# Minibinder variants against ribosomal protein uL10

The target is the bacterial large ribosomal subunit protein uL10.

Target sequence: MAKTRKQKEQEVKSLTDNLSNSKSVVFTSFKGLSVANAQELRKNLREEKVNYQASKKTFIKEALKQSKFAEIDMAEWEGNVAVAFGTEDEVAPAKILNNFSKDHEELQIHGGFLEQEQINVDKVKELALLPSRIELIAKTVGTIKAPISSFVNVLGGNIRNLVNVLNAVKDTKN

Starting binder sequence: SLKAILLFIANRLGIRIILMDSRGKLSRREKERLERKVREMYRVAEDGDESEREVIRRFAELMAEIVAELEEAERRQ

Computed backbone of the complex, before any changes:
């Protein structure tokens, strides 16, 4: 009994820590997903540094409450539930899960959060259509230097500074 | 590289539009207009036929328009 309570507390804490460190969160449910397919999904998510955690609805609800996120109605979700956390790329969780769900109807996407704002399934699918960070790097044929990536990340919450970044790039090219 | 920077900027704006729409700050017409502008930003960034100066100029015009519309939408609350 006490060990089970401690295991519950550890799982809720893991969910809470992931929520606080995430730029995006996507909820899924799955029923009848084969072990091989589940391992493939986890591999794809790990390659883009998306944390993916299966958990009970009650643990997820408690973690959301403790993290002051909006409550989510999970009553109609069938099967096992999991949460994907995008810590580095807001797009990666949505894109990987959406692409996987197209070929595996056993997995359903149930919305999530973007910068703590609740988003519905339609918005998750819209987010999935944007290029991921890895796709953007591939299109440039080269690796983005760390200083540039840090600069873009700092400007993520202040869109006015994007104009300043572009002007700085323009001046460098002159 | 210039292309990499422009693509990341367009990506940030696309994410911001989704967030603003989720918050109820954008009408359907406003969202569609902003999405078209972001799509054009990607096209301009990937176009290999124009000079870098002209690419930067066109991209900056699109970005200024998007930022102005998003800031105006934020002020309505």
């Amino acid at each position: 009994m006490a060990k089970t309570r401690k295991q519950k507390e550890q799982e809720v804490k893991s969910l809470t820590d992931n929520l606080s460190n995430s730029k995006s969160v996507v909820f899924t449910s799955f029923k009848g997903l084969s072990v091989a397919n589940a391992q493939e999904l986890r591999k794809n998510l790990r390659e883009e540094k998306v944390n993916y955690q299966a958990s009970k609805k009650t643990f997820i609800k408690e973690a959301l409450k403790q993290s002051k996120f909006a409550e989510i109605d999970m009553a109609e979700w069938e099967g096992n539930v999991a949460v994907a956390f995008g810590t580095e790329d807001e797009v990666a969780p949505a894109k990987i899960l959406n692409n996987f769900s197209k070929d595996h109807e056993e997995l359903q996407i149930h919305g999530g959060f973007l910068e703590q704002e609740q988003i519905n399934v339609d918005k998750v699918k819209e987010l999935a259509l944007l290029p991921s960070r890895i796709e953007l790097i591939a299109k440039t044929v080269g690796t983005i230097k760390a200083p540039i990536s840090s600069f873009v990340n700092v400007l993520g919450g202040n869109i006015r500074n994007l104009v300043n970044v572009l002007n700085a790039v323009k001046d460098t090219k002159n | 590289s210039l292309k990499a920077i422009l693509l990341f900027i367009a990506n940030r704006l696309g994410i911001r539009i989704i967030l603003m729409d989720s918050r109820g700050k954008l009408s359907r017409r406003e969202k569609e207009r902003l999405e078209r502008k972001v799509r054009e930003m990607y096209r301009v960034a990937e176009d290999g036929d124009e000079s870098e100066r002209e690419v930067i100029r066109r991209f900056a015009e699109l970005m200024a328009e998007i930022v102005a519309e998003l800031e105006e939408a934020e002020r309505r609350q």

All structures and binding outcomes here come from computation, not from experiment.

## 1. A4L and I5A

Both replacements lie in binder helix 1, where Ala4 rests against target Thr140 and Ile144, and Ile5 against target Val169. Together they are predicted to leave binding about the same, so the starting design remains the running best.

Leu4 meets target Ile137, Thr140 and Ile148, while Ala5 touches target Phe151. A gain from one side chain growing may offset a loss from the other shrinking, but this variant cannot separate them.

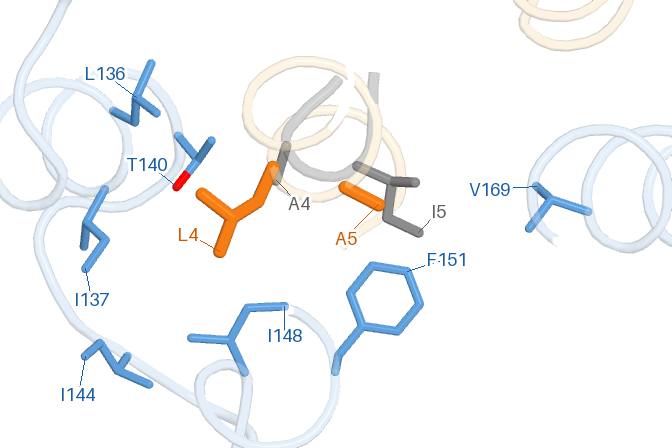
A4L and I5A near target Ile137, Thr140, Phe151 and Val169, with old side chains in gray, new ones in orange and target residues in blue. The close-ups each come from a single predicted structure, whose polar contacts are dashed; a bond that most other predictions lack is treated as absent in the text.

## 2. F8E

Binder Phe8, in helix 1, lies against target Leu136 and Val152. Glutamate here is predicted to weaken binding and is not kept.

The variant cannot be placed reliably on the target. A likely reason is the cost of burying a negative charge among nonpolar side chains.

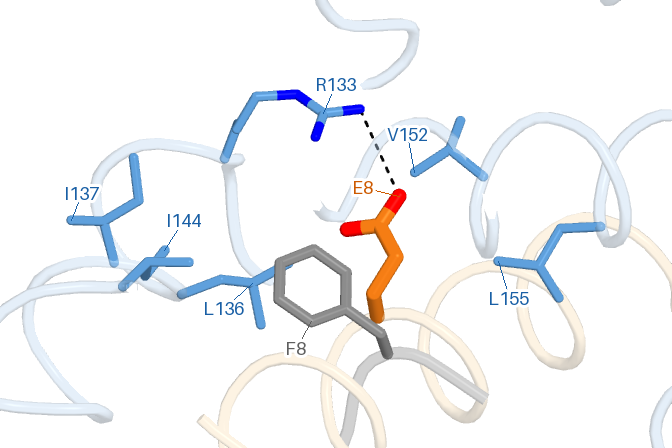
F8E among target Arg133, Leu136, Ile137 and Val152.

## 3. A4G

This replacement removes the methyl group that binder Ala4 sets against target Thr140 and Ile144. It is expected to make little difference, and the running best stands.

Gly4 only grazes target Thr140, and other contacts come and go. The methyl group probably contributes little.

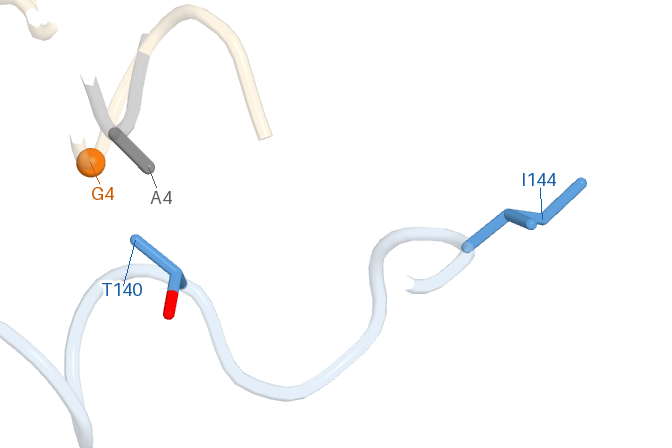
A4G beside target Thr140 and Ile144.

## 4. N11R and R16L

In helix 1, binder Asn11 hydrogen-bonds to the backbone of target Pro131 and touches Leu136, while binder Arg16 leans on target Ile159. Replacing both is predicted to boost binding greatly, and this variant becomes the running best.

Arg11 keeps the asparagine's contacts, reaches target Val91 and forms salt bridges with target Asp89 and Glu90. Leu16 only brushes target Ile159 and Leu162. Pairing a long, positive side chain with an acidic patch plausibly explains the gain, though this variant alone cannot assign the credit.

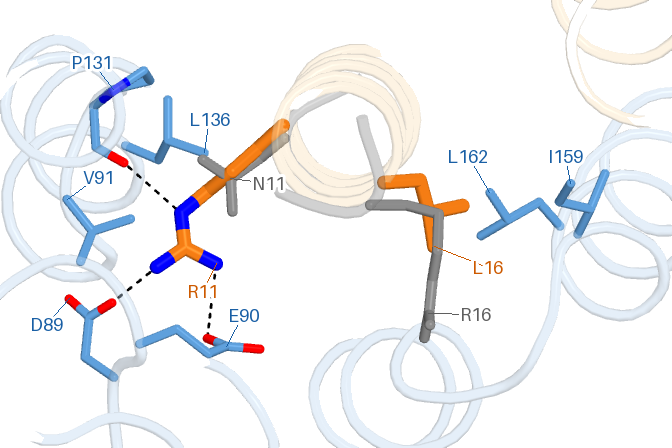
N11R and R16L with target Asp89, Glu90, Pro131, Ile159 and Leu162.

## 5. I5A and L19R

In the running best, binder Ile5 touches target Phe151 and Val169, and Leu19, farther along helix 1, touches target Leu114 and Glu117. The two replacements are expected to hurt and are dropped.

Ala5 retains Phe151 but loses Val169. Arg19 lies against target Leu114 and Glu115 and forms salt bridges with Glu115 and Glu117. These charge pairs may not repay the lost nonpolar bulk, although either replacement could be responsible.

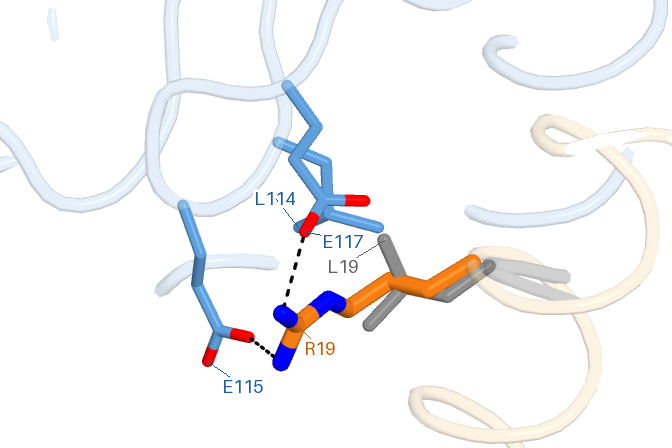
L19R beside target Leu114, Glu115 and Glu117.

## 6. S22R

Binder Ser22, late in helix 1, hydrogen-bonds to the backbone of target Gln118. Arginine is predicted to impair binding severely, so serine stays.

Arg22 preserves the hydrogen bond and settles against target Gln118 and Ile119, while binder Ile9 loses touch with target Leu155. These contacts do not explain so large a drop.

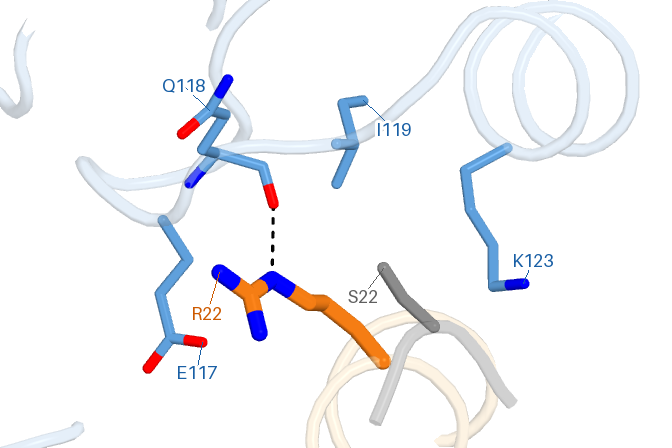
S22R near target Glu117, Gln118, Ile119 and Lys123.

## 7. R11Q

Binder Arg11 pairs with target Asp89 and Glu90 and also contacts Val91, Leu136 and the Pro131 backbone. With glutamine in its place, binding is predicted to diminish sharply, and the running best is unchanged.

No dependable binding geometry emerges. Glutamine is shorter and uncharged, which suggests that hydrogen bonding cannot substitute for the salt bridges.

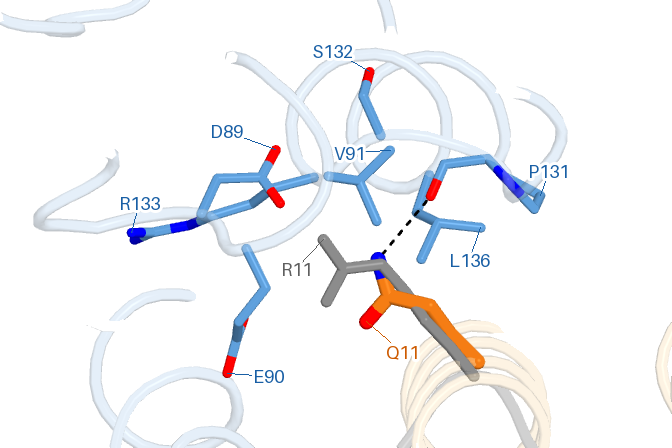
R11Q with target Asp89, Glu90, Val91, Pro131 and Leu136.

## 8. F8M

The ring of binder Phe8 now sits against target Arg133, Leu136 and Val152. Methionine is predicted to weaken binding and is not carried forward.

Of those partners, Met8 keeps only Leu136. Being nonpolar seems insufficient here, perhaps because a slender, flexible chain covers less of the surface than a flat ring.

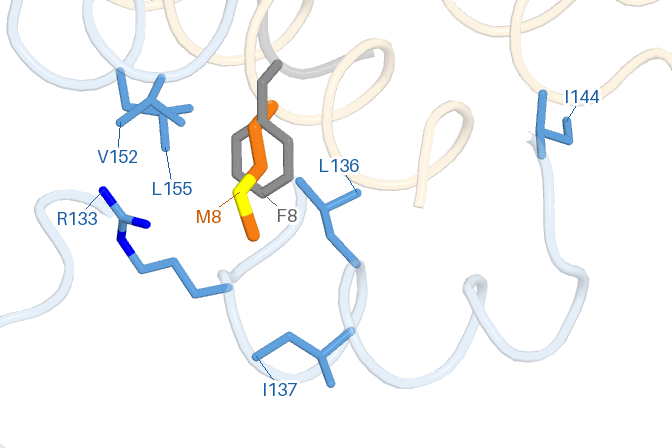
F8M among target Arg133, Leu136, Val152 and Leu155.

## 9. I18S

Binder Ile18, in helix 1, nestles among target Leu114, Lys123, Glu126 and Leu127. Serine is expected to hurt badly, so isoleucine is retained.

The modelling gives no trustworthy placement for this variant. A small polar side chain probably leaves the target's leucines, and the carbon stems of its lysine and glutamate, uncovered.

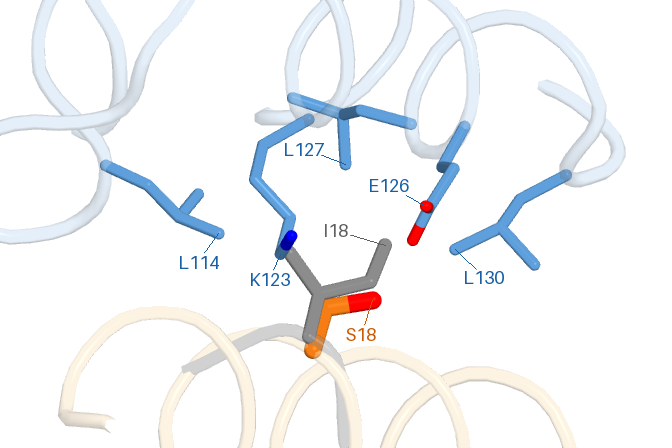
I18S, laid onto the earlier design's pose, with target Leu114, Lys123, Glu126, Leu127 and Leu130.

## 10. A4L

In the running best, binder Ala4 touches only target Thr140. Leucine, this time without a change at position 5, is predicted to strengthen binding. It joins N11R and R16L in the new running best.

Leu4 reaches target Ile137 as well as Thr140. Binder Phe8 also gains target Phe151 and Leu155, and binder Ile18 gains target Leu130. The larger side chain likely fills spare room and seats helix 1 more snugly.

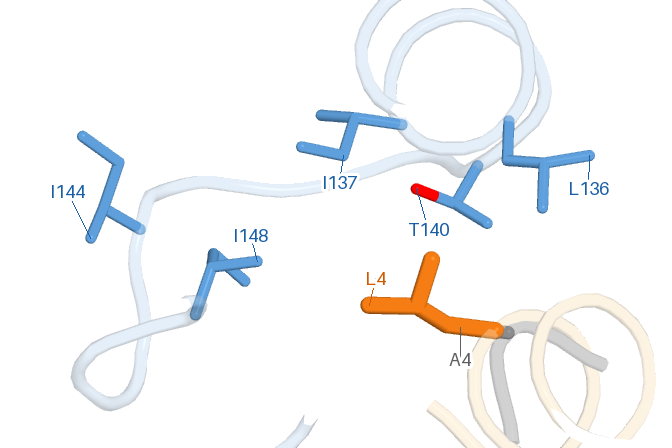
A4L near target Leu136, Ile137, Thr140 and Ile148.

## 11. F8W and E71W

Binder Phe8 is now surrounded by target Arg133, Leu136, Ile137, Phe151, Val152 and Leu155. In helix 3, binder Glu71 forms a salt bridge with target Arg160. Tryptophan at both positions is predicted to impair binding greatly, and neither is kept.

The bound arrangement is too uncertain to yield contacts. Trp8 may be too bulky for its pocket and Trp71 cannot form the salt bridge, but their shares of the loss are unknown.

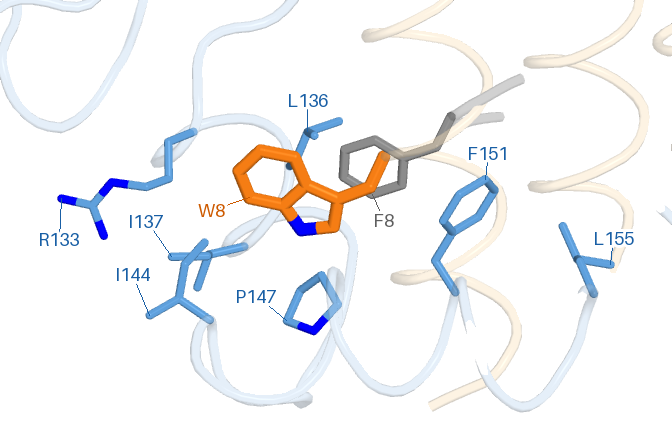
F8W among target Arg133, Leu136, Ile137, Phe151 and Leu155.

## 12. S22R

This replacement returns in a binder that carries Leu4, with Ser22 still bonded to the backbone of target Gln118. Predicted binding is essentially unchanged, and the running best keeps serine.

Arg22 holds the hydrogen bond and touches target Ile119, while binder Ile18 trades target Leu130 for Leu114. The contrast with variant 6 may reflect the different background, but the contacts offer no clear cause.

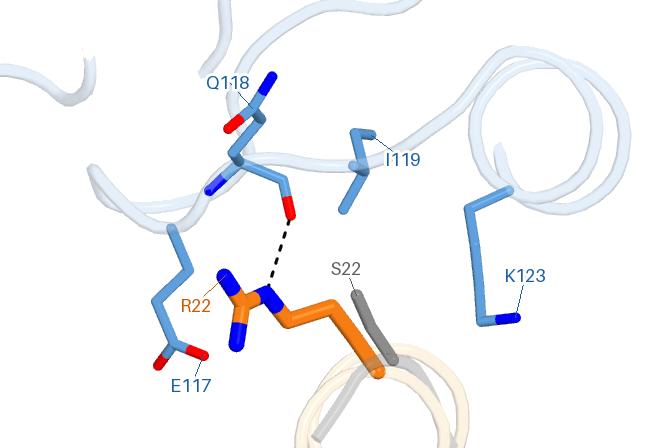
S22R beside target Gln118 and Ile119, with Glu117 and Lys123 nearby.

## 13. I5A and L19R

This pair is also repeated with Leu4 present. Binder Ile5 still contacts target Phe151 and Val169, and binder Leu19 contacts target Leu114 and Glu117. The variant is predicted to diminish binding substantially and is set aside.

Again Ala5 loses Val169, and Arg19 pairs with target Glu115 and Glu117. Binder Leu4 gains target Leu136 and Ile148, but binder Lys3 loses its hydrogen bond to the target Lys139 backbone, and binder Glu52 its salt bridge to target Lys173. The new charge pairs may be worth little because water competes for them.

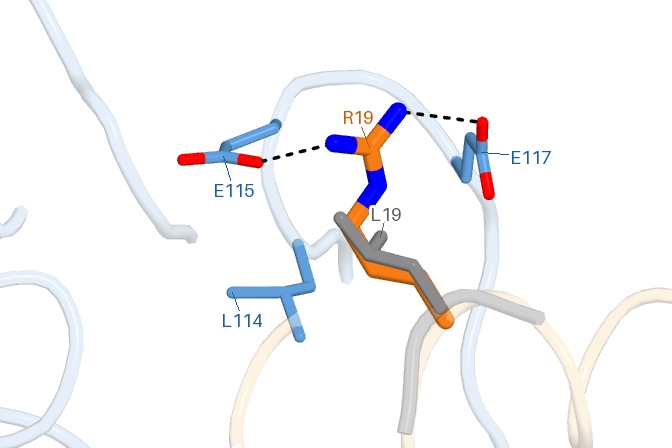
L19R with target Leu114, Glu115 and Glu117.

## 14. I5A

Here the only residue replaced is binder Ile5, which spans target Phe151 and Val169. Alanine is expected to hurt, and the running best stands.

Ala5 reaches only Phe151. Binder Phe8, Ile56 and Phe59 also lose target Phe151, Lys170 and Leu166, respectively, so Ile5 may support the packing of both helix 1 and helix 3. The drop is milder than in variant 13, which suggests that L19R carries its own cost. It also fits the idea that I5A masks the benefit of A4L in variant 1.

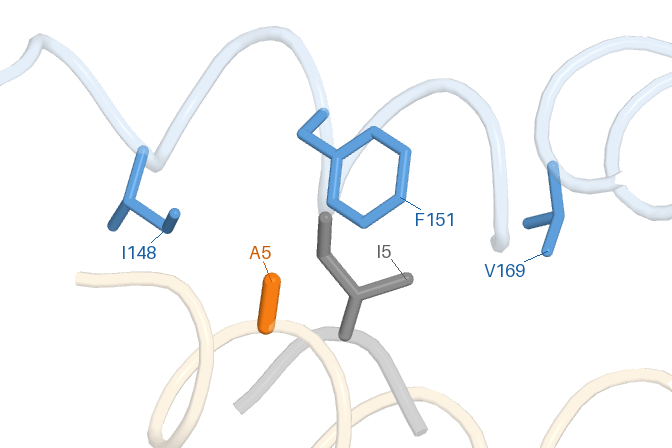
I5A near target Ile148, Phe151 and Val169.

## 15. R11N

This replacement restores the starting residue where binder Arg11 engages target Asp89, Glu90, Val91, Pro131 and Leu136. It is predicted to weaken binding greatly, so arginine stays.

Asn11 keeps the Pro131 backbone bond and the Leu136 contact but loses Val91 and the salt bridges. Binder Leu7 and Phe8 also part from target Leu136 and Arg133, respectively. Since Leu16 is still present, this points to Arg11 as a major source of the gain in variant 4.

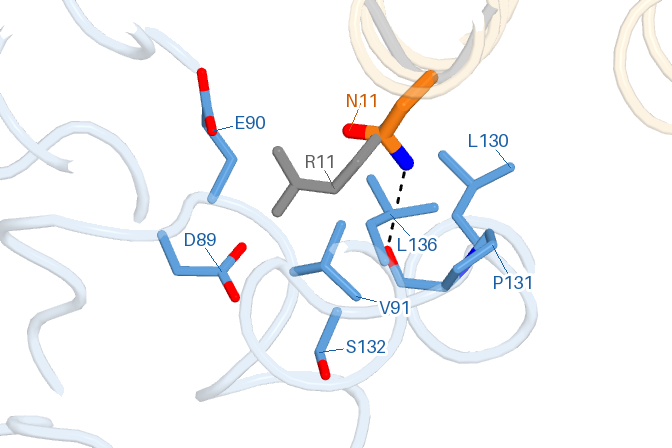
R11N with target Asp89, Glu90, Val91, Pro131 and Leu136.

## 16. L7G and R23Y

Toward opposite ends of helix 1, binder Leu7 touches target Leu136, and binder Arg23 forms a salt bridge with target Glu117. The double replacement is expected to hurt severely and is not adopted.

No reliable model of the complex results. Glycine removes a nonpolar contact and may loosen the helix, while tyrosine gives up a charge pair. Either or both could account for the loss.

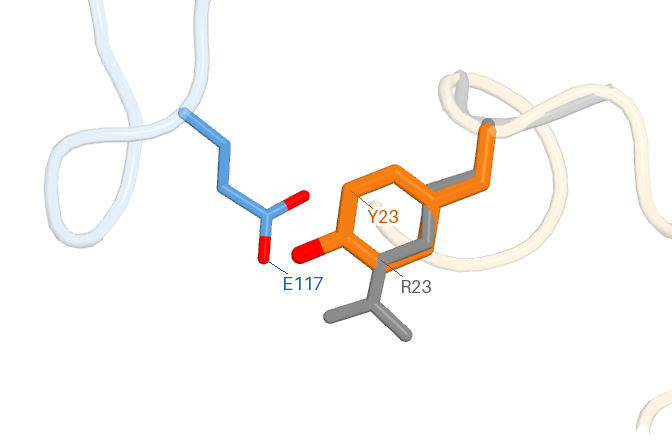
R23Y, laid onto the earlier design's pose, beside target Glu117.

## The resulting design

The overall best is variant 10, which carries A4L, N11R and R16L. It is predicted to bind far better than the starting design, and its interface is modelled with confidence.

Final binder sequence: SLKLILLFIARRLGILIILMDSRGKLSRREKERLERKVREMYRVAEDGDESEREVIRRFAELMAEIVAELEEAERRQ

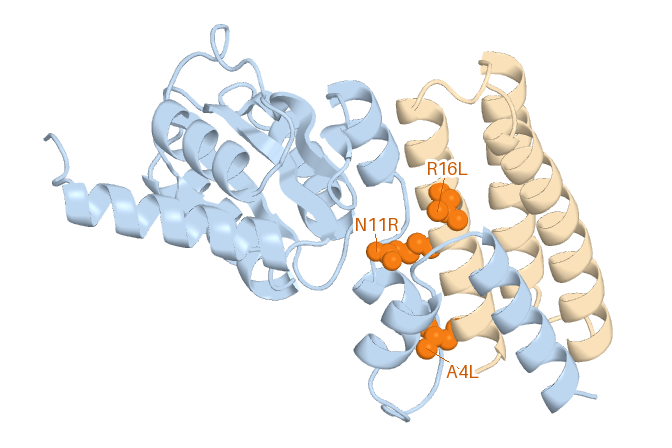
The whole final complex, with the target in pale blue, the binder in pale orange and the side chains changed by A4L, N11R and R16L as orange spheres.

## What this target wants from a binder

The predictions favor a largely nonpolar face on binder helix 1, with a long, positive side chain at position 11. Arginine there reaches target Asp89 and Glu90, and both asparagine and glutamine fare far worse.

Along that face, they favor leucine at position 4 against target Ile137 and Thr140, isoleucine at 5 against target Phe151 and Val169, phenylalanine at 8 in the pocket around target Leu136 and Val152, and isoleucine at 18 beside target Leu127. Binder Leu7, Leu16, Leu19, Arg23 and Glu71 are reasonable to keep, although each is varied only alongside another replacement. In helix 3, binder Phe59, Met63, Val67 and Leu70 cover the target's nonpolar stretch from Ile159 to Leu166, but no variant tests them.

The predictions argue against neutralizing position 11, shrinking positions 5 or 18, and exchanging the ring at 8 for a charged or flexible chain. Extra contacts alone are a poor guide: arginine at 19 or 22 adds some, yet no variant carrying either is predicted to improve binding.